The target was a polymer-forming cytoskeletal protein from Chloroflexota.

Target sequence: MFTSRKPDPWQRAATAQTVLAAQSSFNGTLRVEGSVRIEGACAGAVHATATIFVGSQAQVTATLQAQQVLIAGTVRANVQAQVVGLLSGAQVFGNITTREFSSEEDSSFQGELLLLE

Starting binder: SSESESDYVRVVTIDFFDKDGIPLPPAIVKIRRKLLKNPKRLKRALKIQIKIARNNKAGYIFRLSDEISPEVFEKNRKKEPDIFYVKDSQVNQ

Folding the sequences together gives this model.
């Protein structure tokens, strides 16, 4: 029998996020309702309706689009989100289009930042 | 609201250099052209670029767009005396 009591397996899966593991490689278009955690190599395009998290060991050449993109690893591609945050260790080479941009010490960015209103 | 990308204008270019003085890819901050007259938005863009420059592990100089008023430049020099600005048109001719 289906129940939406707690813990709902679907809600746990949504909060656990779709994960591309550290030793894996992906090339293609990924569309996720919810959030994505990228820990490995990823090329192509990633679209999420919530958050894309790029882990510290991740090597991303995929374009990224979400409501929020948090980067701790390496991104060589364009990023479009309402909020983009570069965490310590992040390295971004590409164009960022965002309303809110923040960066921690020891992050780096090279490319064009287009600040939306 | 949503405007074409042609409505964006460069505020500052950050030219980076490695430890040997060799140029690295730059960082560029752009805002909507209509925001050039909005002091809050322009100040926000300048604060973001300063943080980008300081966070990178590289030497840097700031090239200020010719479209930025000298008043904004003067305020930043007084607040951040270690930051050296040049006018965009004076450097890359």
């Amino acid at each position: 029998m289906f129940t939406s009591r707690k813990p709902d397996p679907w809600q746990r899966a949504a909060t656990a996020q779709t994960v591309l593991a550290a030793q894996s490689s992906f090339n293609g278009t990924l569309r996720v309702e919810g959030s994505v955690r990228i820990e490995g190599a990823c090329a192509g395009a990633v679209h999420a309706t919530a958050t894309i998290f790029v882990g510290s060991q991740a090597q991303v050449t995929a374009t990224l689009q979400a409501q929020q993109v948090l980067i701790a690893g390496t991104v060589r591609a364009n990023v479009q989100a309402q909020v983009v945050g570069l965490l310590s260790g992040a390295q971004v080479f590409g164009n960022i289009t965002t309303r809110e941009f923040s960066s921690e010490e020891d992050s780096s960015f090279q490319g064009e930042l287009l600040l939306l209103e | 609201s949503s405007e074409s990308e042609s409505d964006y204008v460069r505020v500052v270019t950050i030219d980076f250099f490695d430890k040997d003085g060799i140029p690295l890819p730059p960082a560029i901050v752009k805002i909507r052209r209509k925001l050039l007259k909005n002091p809050k938005r322009l100040k926000r863009a300048l604060k973001i670029q300063i943080k980008i420059a300081r966070n990178n592990k590289a030497g840097y100089i700031f090239r200020l767009s010719d479209e930025i008023s000298p008043e904004v430049f003067e305020k930043n020099r007084k607040k951040e005396p270690d930051i050296f600005y040049v006018k965009d048109s004076q450097v890359n001719q």

All structures here, and all gains, losses and ties, are computational estimates rather than measurements.

The first mutant changed the binder's second helix, with K to M at position 51 and N to V at position 55. Both original residues hydrogen-bonded to target S103, and N55 also bonded to the backbone of target E104. The mutant was predicted to be a far weaker hit than the starting design, which remained the current lead. No reliable binding pose emerged, perhaps because neither greasy replacement could supply those hydrogen bonds.

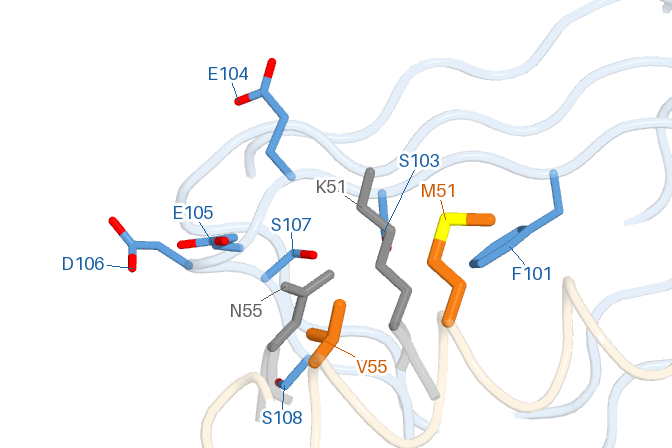
K to M at 51 and N to V at 55 near target S103 and E104, with old side chains gray, new ones orange and target residues blue. Throughout, dashed lines are the polar contacts of just the one model drawn; the text follows the consensus of the predictions, so the two can differ.

Next came A to L at position 27 and I to M at position 52. A27 rested against target F109, and I52 against target F101 and F109. Binding was expected to fall sharply relative to the current lead. The binder could not be placed with confidence; possibly the longer side chains fitted poorly around those aromatic rings.

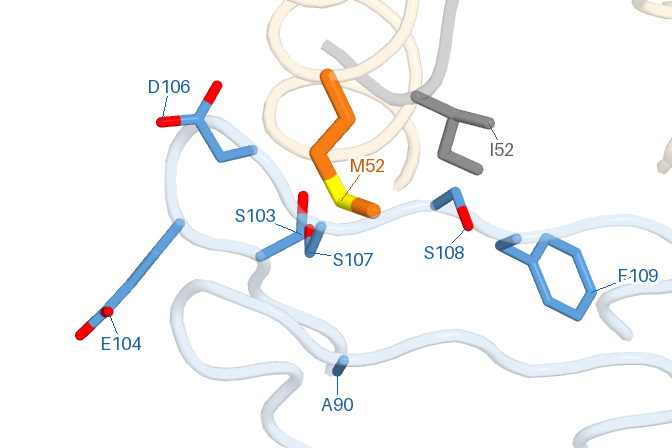
I to M at 52, overlaid on the earlier pose, near target S103 and F109.

Another mutant combined A to S at position 27, I to V at position 28 and P to E at position 70. A27 touched target F109, I28 paired backbones with target G111 and L113 while touching E112, and P70 had no lasting contact. This was probably a stronger binder than the current lead, and all three edits were carried forward. S27 and V28 kept the same partners, while binder N56 lost its hold on target S108 and F109, so the contacts did not explain the predicted gain.

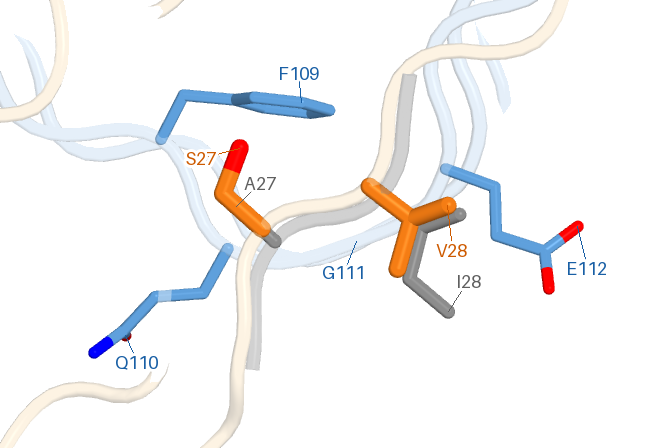
A to S at 27 and I to V at 28 beside target F109 through E112.

S to A at position 27 was then tried with V to I at position 29 and Y to A at position 60. S27 lay against target F109 and V29 against target L113; Y60 made no steady contact. With these edits, the binder was predicted to badly underperform the current lead. It found no convincing pose. Alanine had been tolerated at 27 before, so suspicion fell on extra bulk at 29 or lost support for the binder's fold at 60.

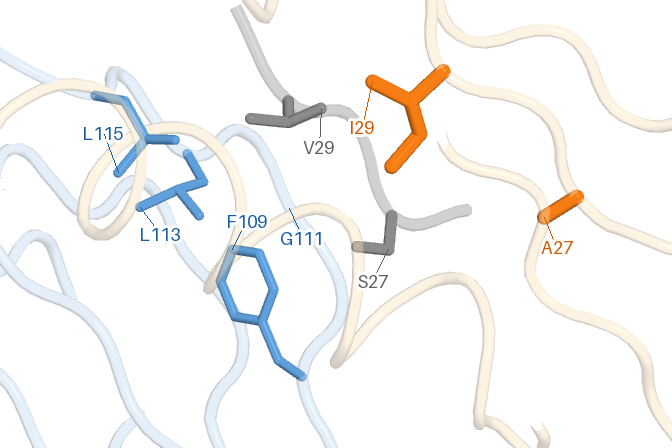
S to A at 27 and V to I at 29, overlaid on the earlier pose, near target F109 and L113.

Q to A at position 49 altered a second-helix residue that had no regular partner on the target. This mutant was a stronger predicted hit and became the current lead. A49 had no partner either, but binder S27 gained a hydrogen bond to the backbone of target F109, while binder F16, P25 and P26 lost contacts around target Q110 and G111. Alanine favors helices and may have steadied this one.

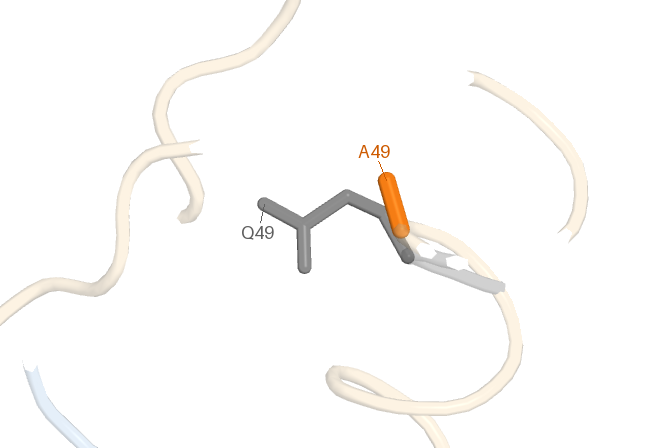
Q to A at 49, with no target residue close enough to draw.

N to S at position 56 shortened a side chain that leaned on target S108. Binding was expected to stay about level, and the current lead was kept. S56 only grazed target S107. Elsewhere, binder P26 gained a backbone bond to target G111 and binder N55 lost a bond to target S107, among shifts that may have cancelled out.

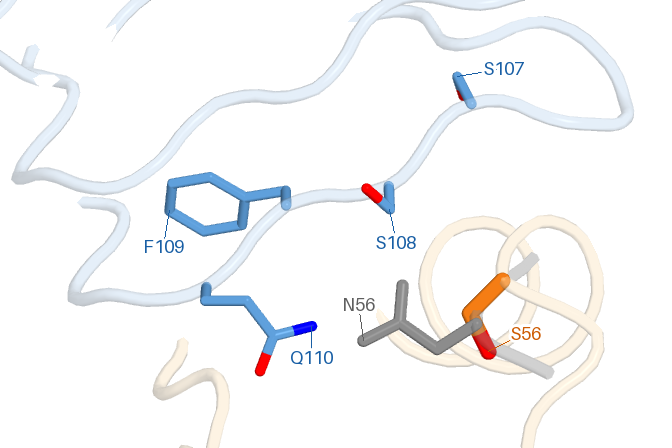
N to S at 56 beside target S107 and S108.

In the binder's second strand, V to F at position 29 was paired with K to M at position 30. V29 touched target L113. K30 formed a salt bridge with target E112, touched L114 and paired backbones with L113 and L115. Versus the current lead, this was modelled as a much weaker binder. No dependable pose was found. A bulky ring may have crowded the strand pairing, though neither edit was tested alone.

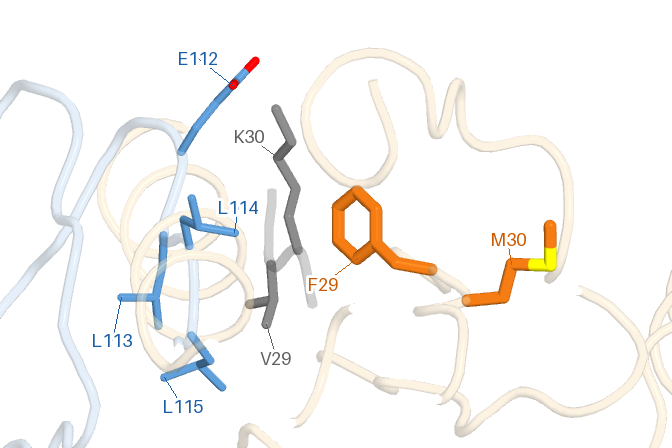
V to F at 29 and K to M at 30, overlaid on the earlier pose, along target E112 through L115.

V to M at position 29 came with I to V at position 52. V29 sat against target L113, and I52 against target F101 and F109. The binder carrying both was predicted to underperform the current lead. The new residues kept those partners, so the contacts offered little explanation. Lengthening one side chain and shortening the other may have made the fit less snug.

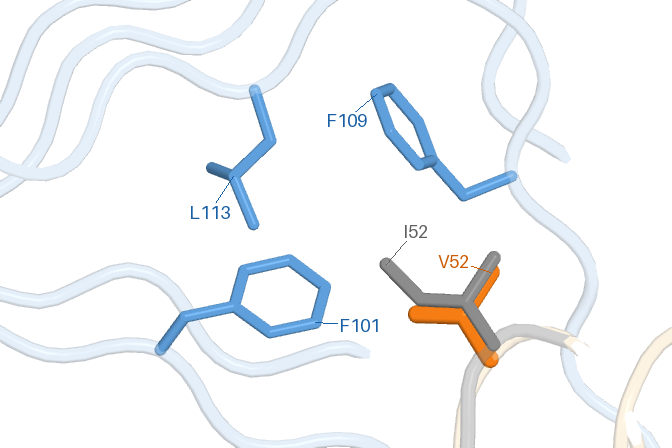
I to V at 52 near target F101, F109 and L113.

K to H at position 30 and I to E at position 31 changed two neighbors in the second strand. K30 held its salt bridge to target E112, and I31 had rested against target L115 in the starting design. This mutant was computed to be a far weaker hit than the current lead. No trustworthy pose emerged. Histidine is usually uncharged and may have been a poor partner for the target's glutamate, while the new acid at 31 may have been unwelcome beside a greasy leucine.

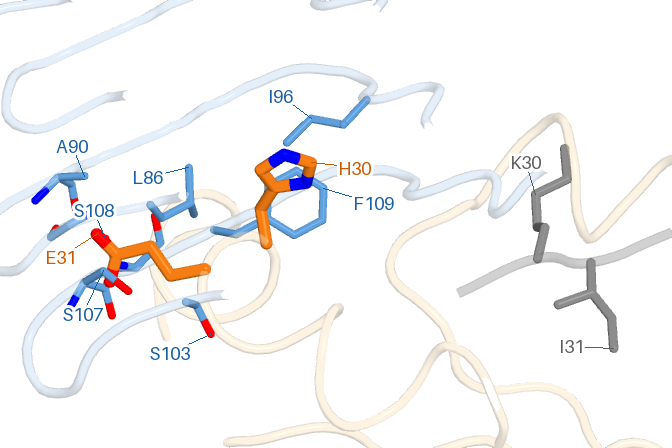
K to H at 30 and I to E at 31, overlaid on the earlier pose, with target L86, L87, I96 and F109 among the residues drawn.

The next mutant carried S to N at position 27, R to K at position 41 and N to H at position 55. S27 bonded to the backbone of target F109, R41 touched target E117, and N55 bonded to target S103, E104 and S107. Binding was expected to decrease relative to the current lead. N27 kept its bond, and K41 bonded to the backbone of target E117. H55 settled against target S103 through E105 but lost S107. Since that bond also vanished in a neutral mutant, the cause remained unclear.

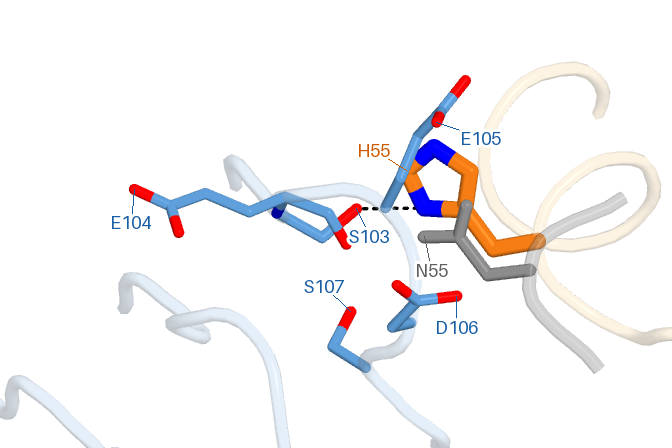
N to H at 55 beside target S103 through S107.

R to M at position 32, K to A at position 34 and N to Y at position 56 arrived together. R32 and K34 each formed a salt bridge with target E117, while N56 leaned on target S108. Versus the current lead, this was predicted to be a much weaker binder. It adopted a different pose, in which none of the new residues stayed in touch with the target. Removing both positive charges may have released that end of the interface, although the large tyrosine could also have contributed.

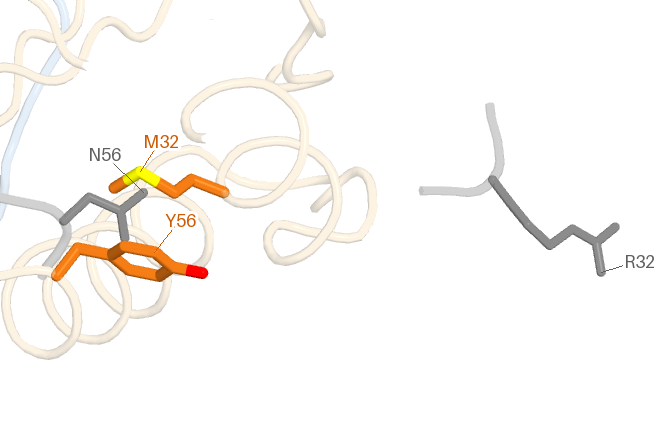
N to Y at 56 and R to M at 32, with the old binder overlaid on the new pose and no target residue close enough to draw.

R to V at position 10 was combined with I to W at position 48. R10, in the first strand, had no lasting target contact, whereas I48 reached from the second helix to target F101 and L115. With both edits included, the binder was predicted to underperform the current lead. W48 kept those partners, added target R99, E100 and L113, and bonded to the backbone of F101. The wider reach may have come at the price of crowding, though the edit at 10 could not be ruled out.

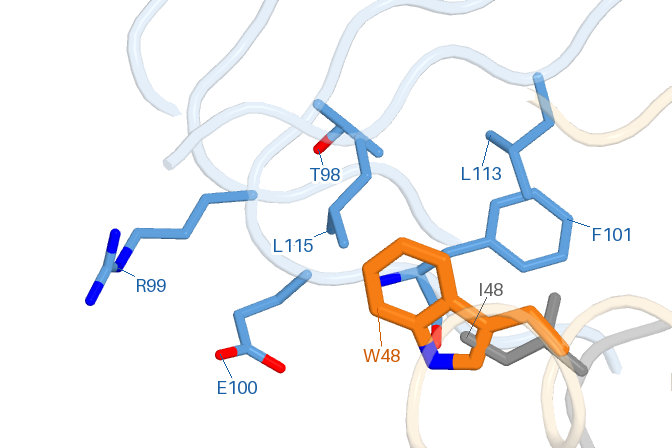
I to W at 48 among target R99, F101, L113 and L115.

Then came R to H at position 32, I to F at position 48 and K to F at position 51. R32 formed a salt bridge with target E117, I48 touched target F101 and L115, and K51 bonded to the backbone of target S103. The mutant was a weaker predicted hit than the current lead. H32 touched E117 without the salt bridge, F48 additionally reached target L113, and F51 merely brushed S103. Binder R44 also lost its bond to target R99, and binder E5 came close to the similarly charged target E112. Extra aromatic surface apparently did not repay the lost polar contacts.

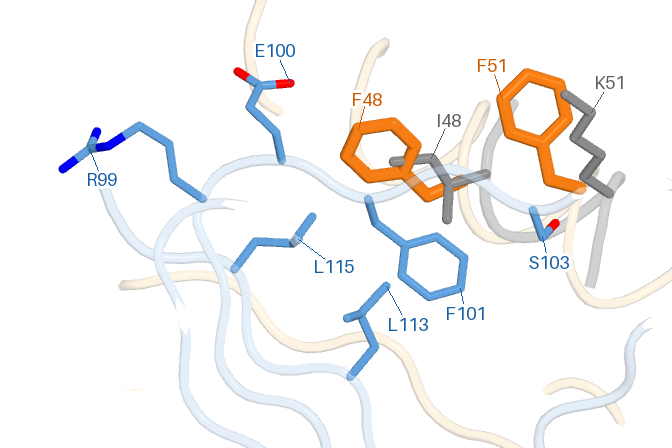
I to F at 48 and K to F at 51 near target F101, S103, L113 and L115.

Another mutant joined P to S at position 26, R to N at position 32 and N to T at position 56. P26, in a loop, skimmed target Q110 and G111, R32 paired with target E117, and N56 touched target S108. Binding was expected to stay level, and the current lead remained. S26 and T56 made backbone bonds to target G111 and S107 respectively, while N32 hydrogen-bonded to E117. These may have offset the missing salt bridge and the lost contact between binder K30 and target L114.

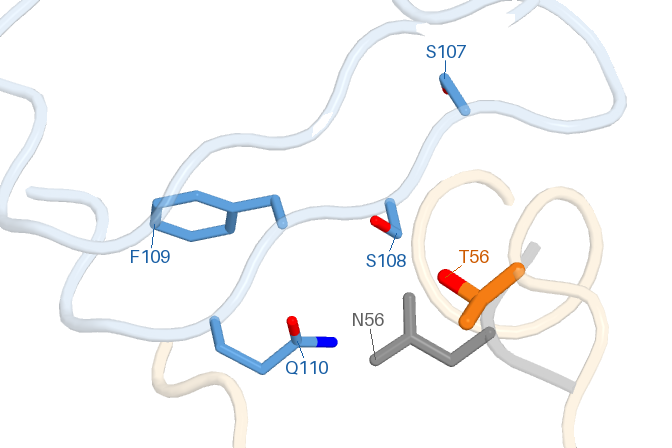
N to T at 56 beside target S107 through Q110.

K to S at position 30 was tried alone, replacing the lysine that paired with target E112 and lay against L114. By prediction it was about as good a binder as the current lead, which stayed in place. S30 hydrogen-bonded to E112, still touched L114 and kept the backbone bonds to target L113 and L115. This suggested that the positive charge was dispensable when a polar contact and the strand pairing survived.

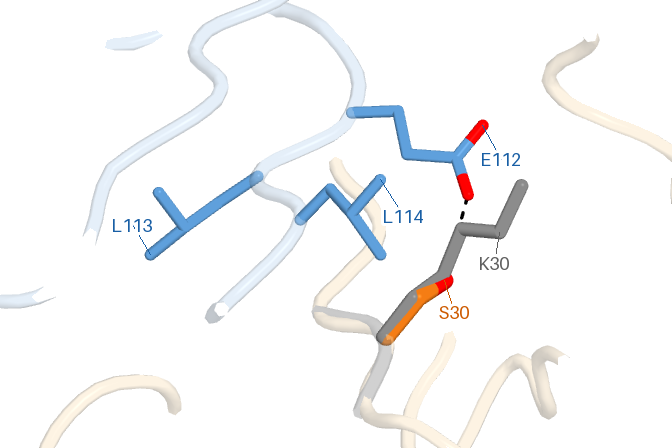
K to S at 30 beside target E112, L113 and L114.

G to Q at position 59 and Y to W at position 85 changed the binder's third and fourth strands, where neither residue had a steady target partner. With this pair, the binder was predicted to outbind the current lead, and both edits were carried forward. The new residues also stayed off the interface, but binder P26 regained its backbone bond to target G111 and binder K30 nestled against target E112. The benefit may have been indirect, perhaps through a firmer fold, since glutamine generally suits a strand better than glycine does. Neither edit was tested separately.

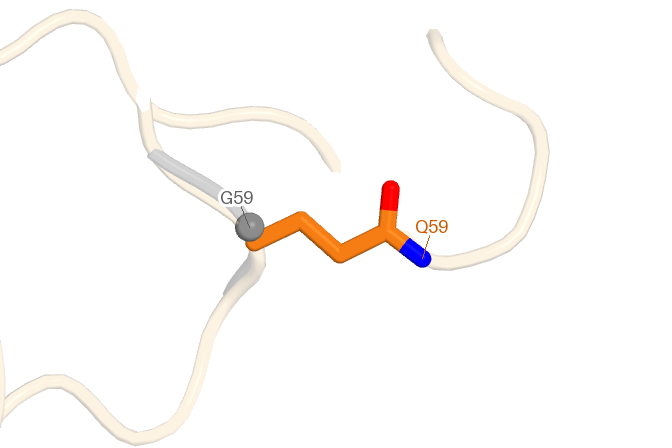
G to Q at 59, with no target residue near enough to show.

K to T at position 30 followed, along with A to Y at position 45 and I to F at position 48. K30 engaged target E112 through L115, A45 grazed target L115, and I48 touched target F101 and L115. This was modelled as a weaker hit than the current lead. T30 kept the strand pairing and hydrogen-bonded to E112, and both new rings pressed on L115. Meanwhile, binder V29 lost contact with L115, binder R10 lost a salt bridge to E112, and binder P26 lost its bond to target G111. The added bulk may have nudged the two proteins out of their close fit.

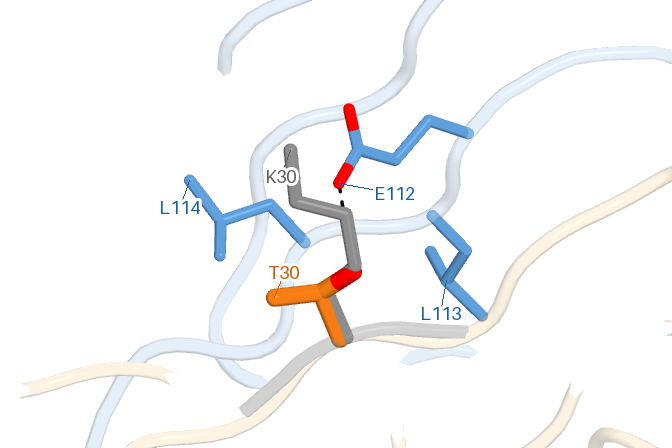
K to T at 30 beside target E112, L113 and L114.

P to Q at position 25 replaced a loop residue that rested on target Q110. Binding was expected to stay level with the current lead, so the edit was not kept. Q25 preserved that contact and added a hydrogen bond from its backbone to Q110, which may have been worth little at the edge of the interface.

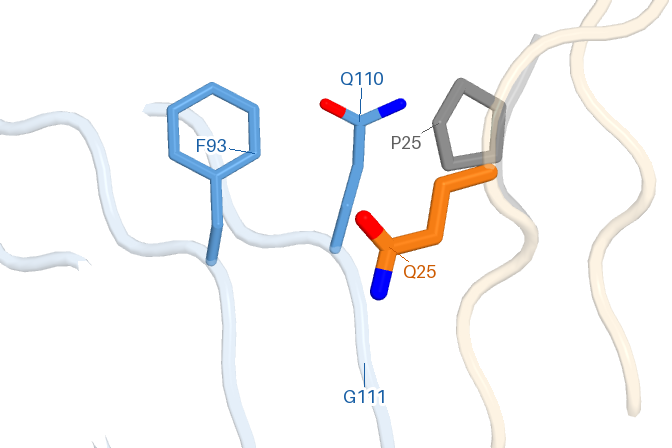
P to Q at 25 near target F93, Q110 and G111.

The best design overall was predicted to bind far better than the start. It carried A to S at position 27, I to V at position 28, Q to A at position 49, G to Q at position 59, P to E at position 70 and Y to W at position 85.

Final binder: SSESESDYVRVVTIDFFDKDGIPLPPSVVKIRRKLLKNPKRLKRALKIAIKIARNNKAQYIFRLSDEISEEVFEKNRKKEPDIFWVKDSQVNQ

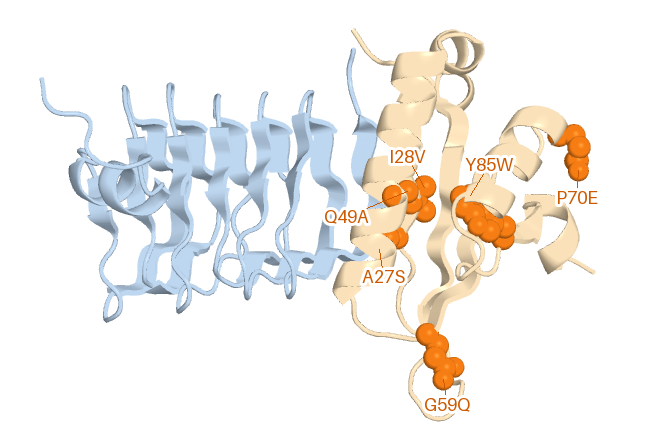
The whole final complex, with the target pale blue, the binder pale orange and side chains that differ from the start as orange spheres.

The predictions favored a binder that laid positions 26 to 30 along target G111 through L115, backbone to backbone, and covered target F101, F109 and L115 with moderately sized side chains. That meant a small serine at 27, valines at 28 and 29, and isoleucines at 48 and 52. Around this core, they favored hydrogen bonds from binder R44 to target R99 and from binder N55 to target S103 and E104. They also favored lysine or serine at 30, facing target E112, and a positive charge such as binder K34 near target E117. Positions 25, 26, 32 and 56 tolerated polar replacements, and every improved mutant included an edit with no steady target contact, so the supporting fold seemed worth exploring.

The predictions disfavored every mutant with a larger residue at 29, an aromatic ring at 48, a replacement at 52, an acid at 31 or a greasy residue at 51 or 55, as well as the one that removed the charges at both 32 and 34. Those changes always came with other edits, so they were patterns to avoid rather than proven individual causes.